# A nanobody against the toxin HicA, one side chain at a time

The nanobody covers a mostly helical patch of HicA, where the two ends of the toxin's chain lie together. A methionine, a phenylalanine, a tyrosine and the terminal leucine give the patch a hydrophobic middle. Around it sit two acidic residues from the first helix, the end of another helix, and a loop carrying a lysine.

Target sequence: MGRDEKLYEKIKNNPKSVTFEEIDRLLVNVAGFTKRNGSRASHFFYKHEKLKDINGFVNIPYAKPIKSIYIKKAIKAFEEVMGL

Starting nanobody: QLQLQESGPGLVKPSETLSLTCTVSGGSVSSFRYAWGWIRQPPGKGLEWIGHIYGSRKTEYNPSLENRVTISVDTSKNQFSLKLSSVTAADTAVYYCARGPAFHLTPGSLDFDYRGQGTLVTVSS

Co-folded model of the target and the binder:
């Protein structure tokens, strides 16, 4: 199992214990999302052309830890982009 | 370095099944990051997307062909294959196997980053 697969499995199986750096790497480096700062401090928005919904943004707050609801939503988007 | 090589019969009779295999070296057909596809170019025409298969085995097919096409993977041989049933002369083309980043490919996309040399398949009596 490669490095990217291990990161995905870790996050999917442990959504309550995910750092911002881990989910950011998965979205940007592995799945090619475009990252933008939100209008509120400490929120980041991730966009991908394969997400065709007009609201196809994933919102991730910078926090330690990140609330799992954000992680689960991000993983669903990641899975759609990667064909999982 | 990644190499993709098509193999299979160059002549297929009408109504029979076209069957091609792509052998992958320098990479894995099970790779998380990639999808594996088939495209073709009929004589004098542009490239046509046939379909692609992800490492998860999820498939996406050209709607105009989906009733006749199957793409599959054999991980033990590091190969993926194309079967196209009930062929006619309209299926005569150069067939290419290809690889593209999973996050970049959509239905109908030709944005593959590697492509085989191509193999001509002629449908004729």
């Amino acid at each position: 199992m490669g490095r990217d697969e291990k990161l995905y499995e870790k996050i999917k199986n442990n959504p309550k214990s995910v750092t911002f750096e881990e989910i950011d790497r998965l979205l940007v480096n592995v799945a090619g999302f475009t990252k933008r700062n939100g209008s509120r401090a400490s929120h980041f928005f991730y966009k991908h052309e394969k997400l065709k919904d007009i609201n196809g943004f994933v919102n991730i707050p910078y926090a330690k830890p990140i609330k799992s609801i954000y992680i689960k939503k991000a993983i669903k988007a990641f899975e759609e982009v990667m064909g999982l | 370095q990644l190499q993709l090589q098509e193999s299979g019969p160059g002549l297929v009779k009408p109504s029979e099944t076209l069957s091609l295999t792509c052998t992958v070296s320098g990479g894995s057909v099970s790779s998380f990051r990639y999808a594996w596809g088939w495209i073709r170019q009929p004589p004098g025409k542009g490239l046509e997307w046939i379909g692609h298969i992800y490492g998860s085995r999820k498939t996406e097919y050209n709607p105009s062909l989906e009733n006749r096409v199957t793409i599959s993977v054999d991980t033990s041989k590091n190969q993926f294959s194309l079967k196209l049933s009930s062929v006619t002369a309209a299926d005569t083309a150069v067939y290419y196997c290809a690889r593209g980043p999973a996050f970049h490919l959509t239905p109908g996309s030709l944005d593959f980053d590697y492509r085989g040399q191509g193999t001509l398949v002629t449908v004729s009596s």

Positions count from 1 along these sequences, not by Kabat or IMGT. The binder's CDR1 lays F32 across the hydrophobic surface, while its R33 forms a salt bridge with target D4 and a hydrogen bond with target N29. CDR2 covers the target's last three residues, M82, G83 and L84, and CDR3 reaches from target M82 to A31 and K50.

All structures here are predicted, and designs are ranked by a computational score, not by experiment. Each edit is made in the binder and compared with the best design so far. Close-ups show the old side chain in gray, the new one in orange and target residues in blue; where a variant has no confident pose, its placement is only illustrative.

## 1. F103I

F103, in CDR3, packs against target A31 and M82. Isoleucine keeps the position hydrophobic but trades a flat ring for a branched chain. The variant ranked worse. It gave no confident pose, so there are no new contacts to read, but the result suggests that shape matters here beyond simple greasiness.

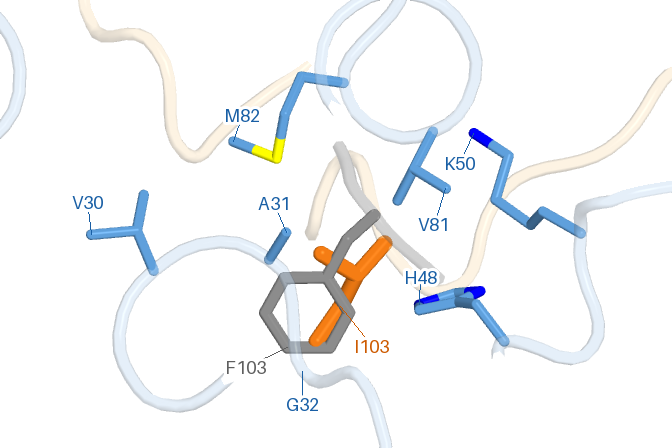
F103I with target V30, A31, G32, H48, K50, V81 and M82. Only one of the repeated predictions is pictured each time, with dashes for its possible hydrogen bonds; some don't hold up in repeat predictions, and the text doesn't count them.

## 2. Y54Q

In CDR2, Y54 lies against target M82 and G83. Replacing it with glutamine, which is polar and flexible, ranked far worse. The complex could not be placed with confidence. Glycine leaves the target's backbone exposed, and a broad tyrosine ring probably covers that flat spot better than a slender amide can.

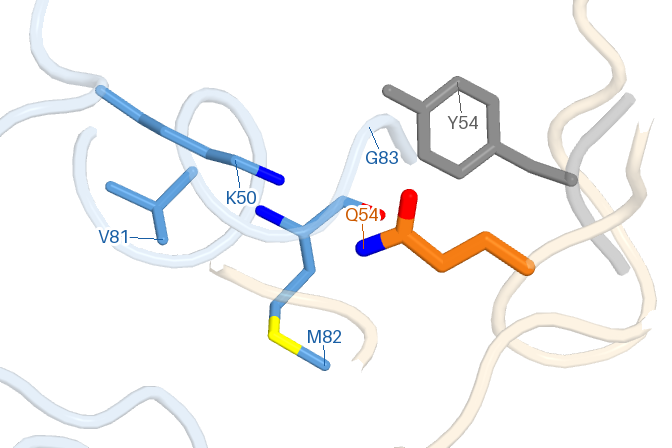
Y54Q beside target K50, V81, M82 and G83.

## 3. A102Q

A102 of CDR3 touches target M82 and hydrogen-bonds through its backbone to target K50. Extending its methyl group into glutamine ranked far worse, and no reliable pose emerged. Glutamine has the same backbone atoms to offer, so the likelier problem is room: the loop may lie too close to the target for a longer side chain.

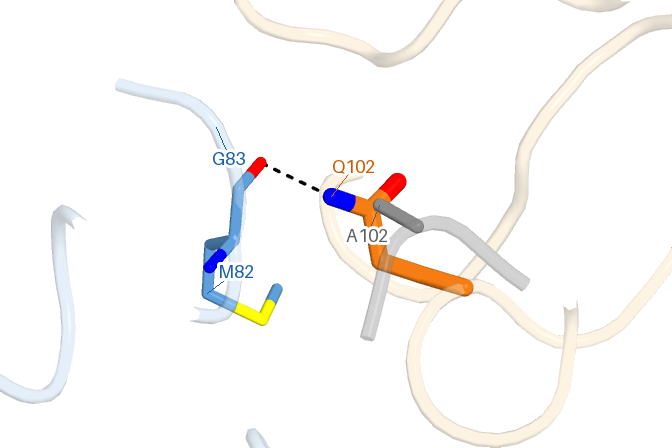
A102Q with target M82 and G83.

## 4. F32Q

Binder F32 spreads across target D4, E5 and Y8 on one side and F78, M82 and L84 on the other. With glutamine in its place, the design ranked far worse. The prediction did not settle on a pose. An amide would cost something to strip of water and would probably get little back from the nonpolar part of this surface.

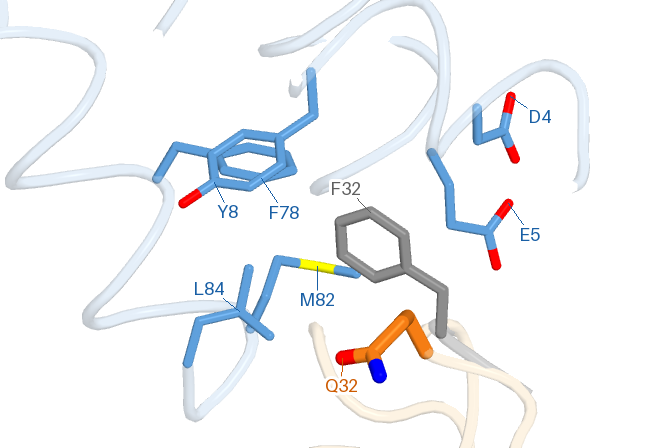
F32Q laid onto the earlier design's pose, with target D4, E5, Y8, F78, M82 and L84.

## 5. F103L

Here leucine replaces the F103 ring that rests on target A31 and M82. The variant ranked far worse and had no confident pose. Leucine branches farther from the backbone than isoleucine, so the branch point alone cannot account for both results. What the two share is the loss of a flat ring, which may be what this site prefers.

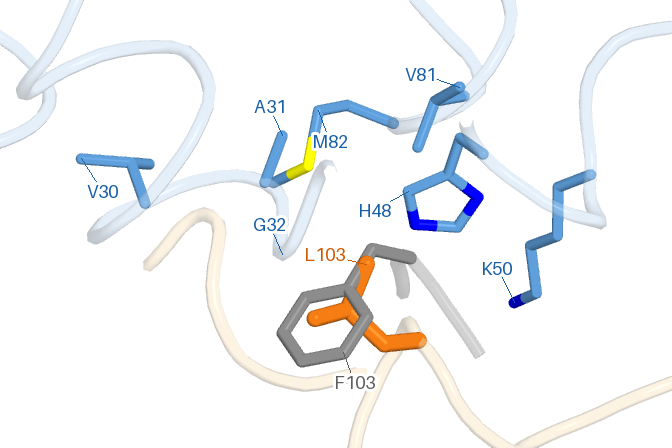
F103L among target V30, A31, G32, H48, K50, V81 and M82.

## 6. L105H

L105, further along CDR3, meets the target through a backbone hydrogen bond to K50. Changing it to histidine ranked far worse, leaving no dependable pose. The contacts do not explain this, since histidine could make the same bond. Leucine may help hold the loop in shape, though that is conjecture.

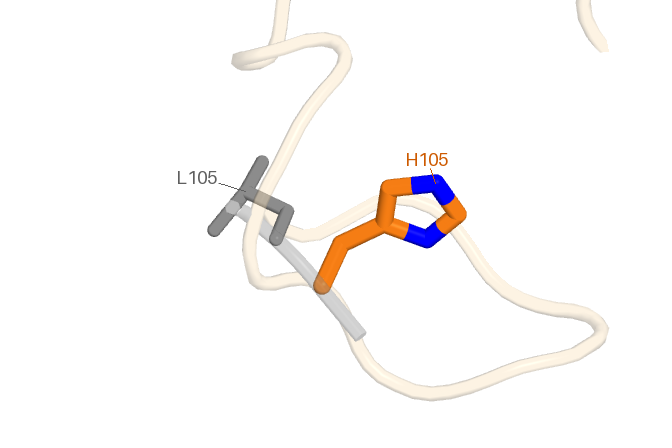
L105H, with no target residue close enough to be drawn.

## 7. F32L

Leucine offers a smaller hydrophobic group where F32 touches target D4, E5, Y8, F78, M82 and L84. It ranked about the same, so the starting design stayed in front. L32 packs only on target E5, Y8 and L84, but adds a backbone hydrogen bond to E5, and binder R33 gains one to the backbone of target N29. These bonds may offset the lost packing, and the ring itself appears dispensable.

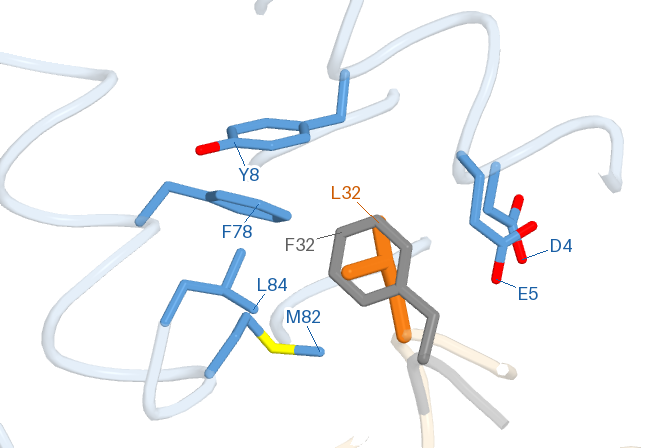
F32L with target D4, E5, Y8, F78, M82 and L84.

## 8. Y54L

This edit removes both the ring and the hydroxyl of Y54, which covers target M82 and G83. It ranked far worse, with no confident placement. Leucine is ordinarily a good partner for methionine, so hydrophobicity alone seems insufficient; tyrosine's flatness or reach may also count.

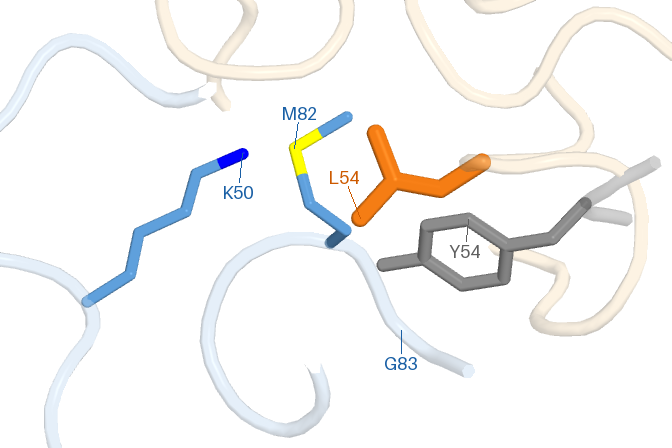
Y54L beside target K50, M82 and G83.

## 9. Y54H

Histidine keeps an aromatic ring where Y54 meets target M82 and G83. The design ranked far worse, and its pose was uncertain. Apparently not just any ring will do. The smaller, more polar imidazole may cover too little of the target's tail.

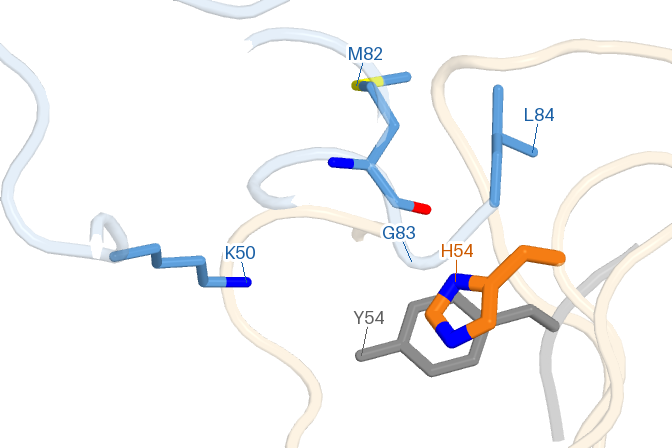
Y54H with target K50, M82, G83 and L84.

## 10. Y54R

Arginine brings length and a planar tip to the spot where Y54 packs on target M82 and G83. It ranked far worse and yielded no trustworthy pose. A flexible, charged chain is probably a poor substitute for a rigid ring on this uncharged surface, and nearby target K50 could repel it.

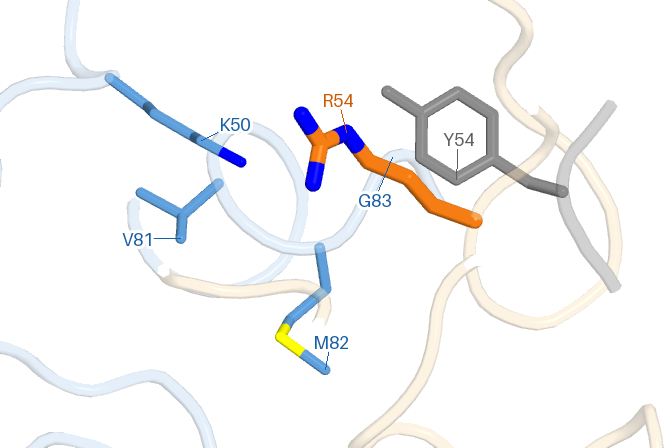
Y54R alongside target K50, V81, M82 and G83.

## 11. A102R

The small A102, packed on target M82 and bonded through its backbone to target K50, becomes arginine. This ranked worse, without a confident pose. Crowding would fit both this result and the glutamine one, although it does not explain why the larger arginine fell less far.

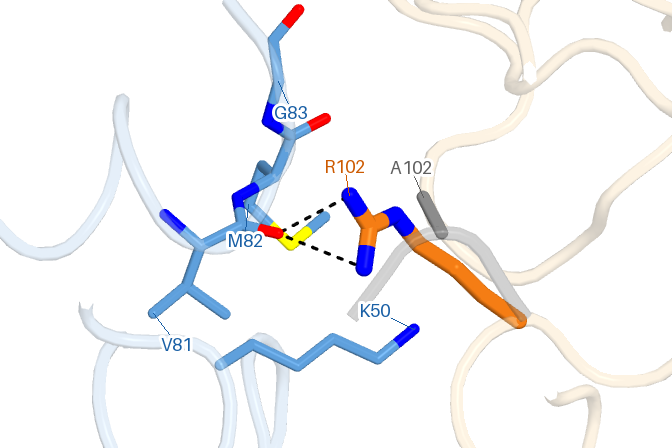
A102R with target K50, V81, M82 and G83.

## 12. S31N

S31, in CDR1, only grazes target E5. Asparagine here ranked about the same and was not kept. It too barely reaches E5, as one might expect at the rim of an interface, where either small polar side chain can remain largely in water.

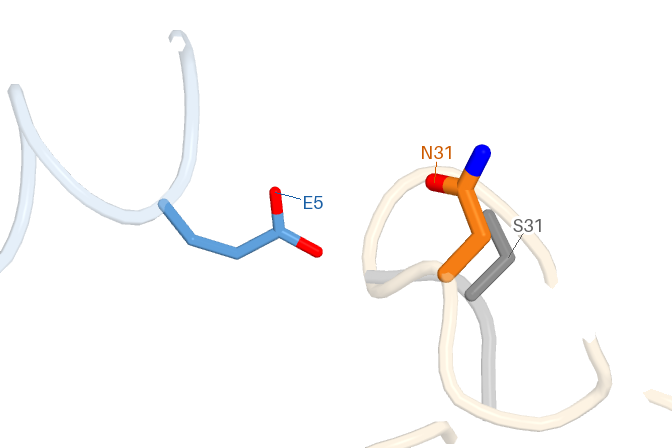
S31N next to target E5.

## 13. F103T

Threonine puts a short, branched, partly polar side chain where F103 contacts target A31 and M82. The variant ranked worse, and no pose was predicted confidently. Like isoleucine and leucine, threonine lacks a flat face, which again points to shape as the likely requirement.

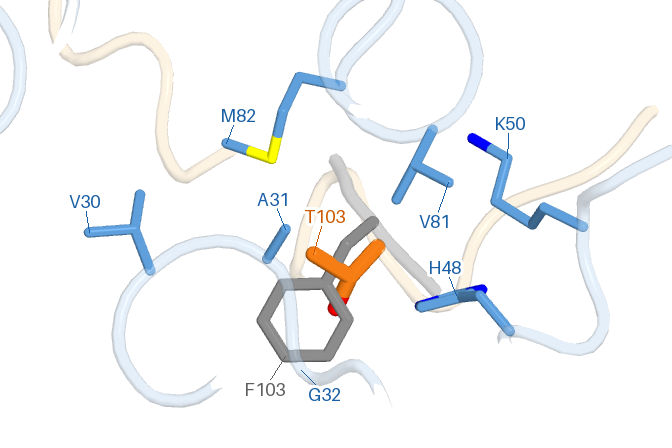
F103T with target V30, A31, G32, H48, K50, V81 and M82.

## 14. G55S

G55, in CDR2, has no steady contact with the target. Serine in its place ranked better and became the running best. S55 only brushes target L84, hardly enough to explain the change. Serine is less flexible than glycine, so it may steady the loop between binder Y54 and S56, both of which engage the target's tail.

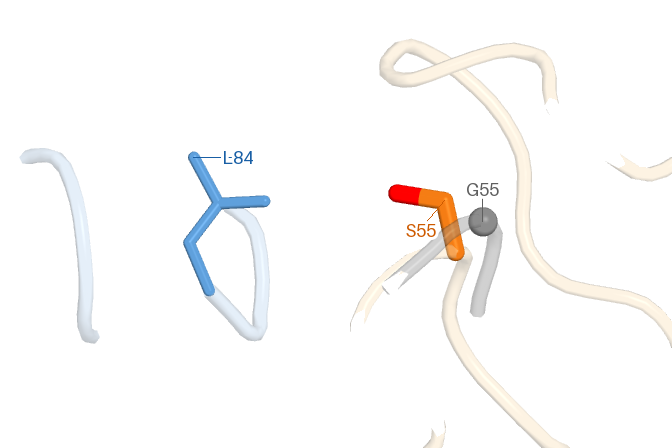
G55S next to target L84.

## 15. F32K

On the design now carrying S55, lysine replaces F32 and its broad contact with target D4, E5, Y8, F78, M82 and L84. It ranked far worse and produced no confident pose. The two acidic residues might seem to invite a positive charge, but together with glutamine this result suggests that the hydrophobic neighbors set the preference.

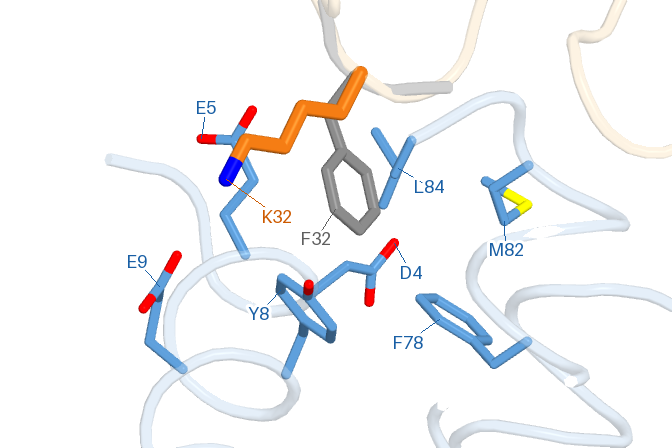
F32K laid onto the earlier design's pose, with target D4, E5, Y8, E9, F78, M82 and L84.

## 16. F32I

F32, spanning the target's first helix and its C-terminal residues, is changed to isoleucine. The variant ranked better and took the lead. I32 packs on target D4 and E5 and makes a backbone hydrogen bond to E5. Binder R33 adds a hydrogen bond to the backbone of target N29 and packs on target V30, while binder F103 picks up target G32.

A compact hydrophobic residue may let the neighboring loops settle closer. Leucine gave similar hydrogen bonds without the extra packing, but it was tried without S55, so the comparison is imperfect.

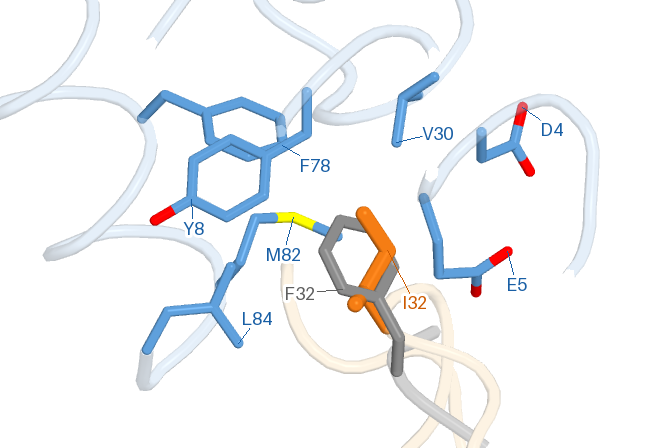
F32I with target D4, E5, Y8, V30, F78, M82 and L84.

## 17. F103H

Binder F103 now lies against target A31, G32 and M82. Histidine, a smaller and more polar ring, ranked better and became the new best. H103 packs only on target A31, so the contacts do not explain the rise. It does keep the flat shape missing from isoleucine, leucine and threonine, and it may tolerate partial exposure to water better than phenylalanine.

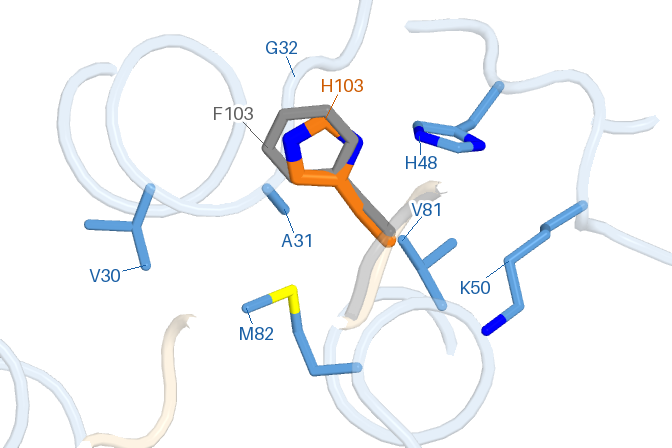
F103H among target V30, A31, G32, H48, K50, V81 and M82.

## The resulting design

The best design overall carries G55S, F32I and F103H. It ranked far better than the start, and its interface is predicted with moderate confidence.

Final nanobody: QLQLQESGPGLVKPSETLSLTCTVSGGSVSSIRYAWGWIRQPPGKGLEWIGHIYSSRKTEYNPSLENRVTISVDTSKNQFSLKLSSVTAADTAVYYCARGPAHHLTPGSLDFDYRGQGTLVTVSS

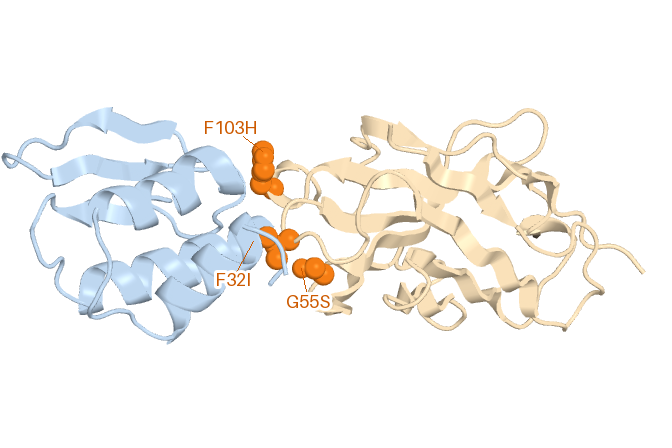
The whole final complex, with the target in pale blue, the binder in pale orange and side chains that differ from the start as orange spheres.

## What this target wants from a binder

In CDR1, the predictions favor a hydrophobic residue at position 32, with isoleucine ranking best. In the final complex it packs on target D4, E5 and F78 and bonds through its backbone to E5. Beside it, binder R33 pairs with target D4, hydrogen-bonds to N29 and packs on V30, though it also comes near the like charge of target R25. R33 was never varied, so its importance is inferred from contacts alone.

Over the target's tail, the preference is for tyrosine at binder position 54 and serine over glycine at 55. Binder S56 and K58, both untested, complete the contact with target G83 and L84. In CDR3, the rankings favor a small residue at 102, a flat ring at 103, preferably histidine, and leucine over histidine at 105. The backbones of binder A102 and L105 hold target K50, with binder T106 packed alongside.

The changes to avoid in the binder are polar or charged side chains at 32, long ones at 102, branched ones at 103, and any of the tested replacements for Y54. Broader contact by a single residue is a poor guide here: I32 and H103 each touch less of the target than the phenylalanines they replaced, yet both ranked higher.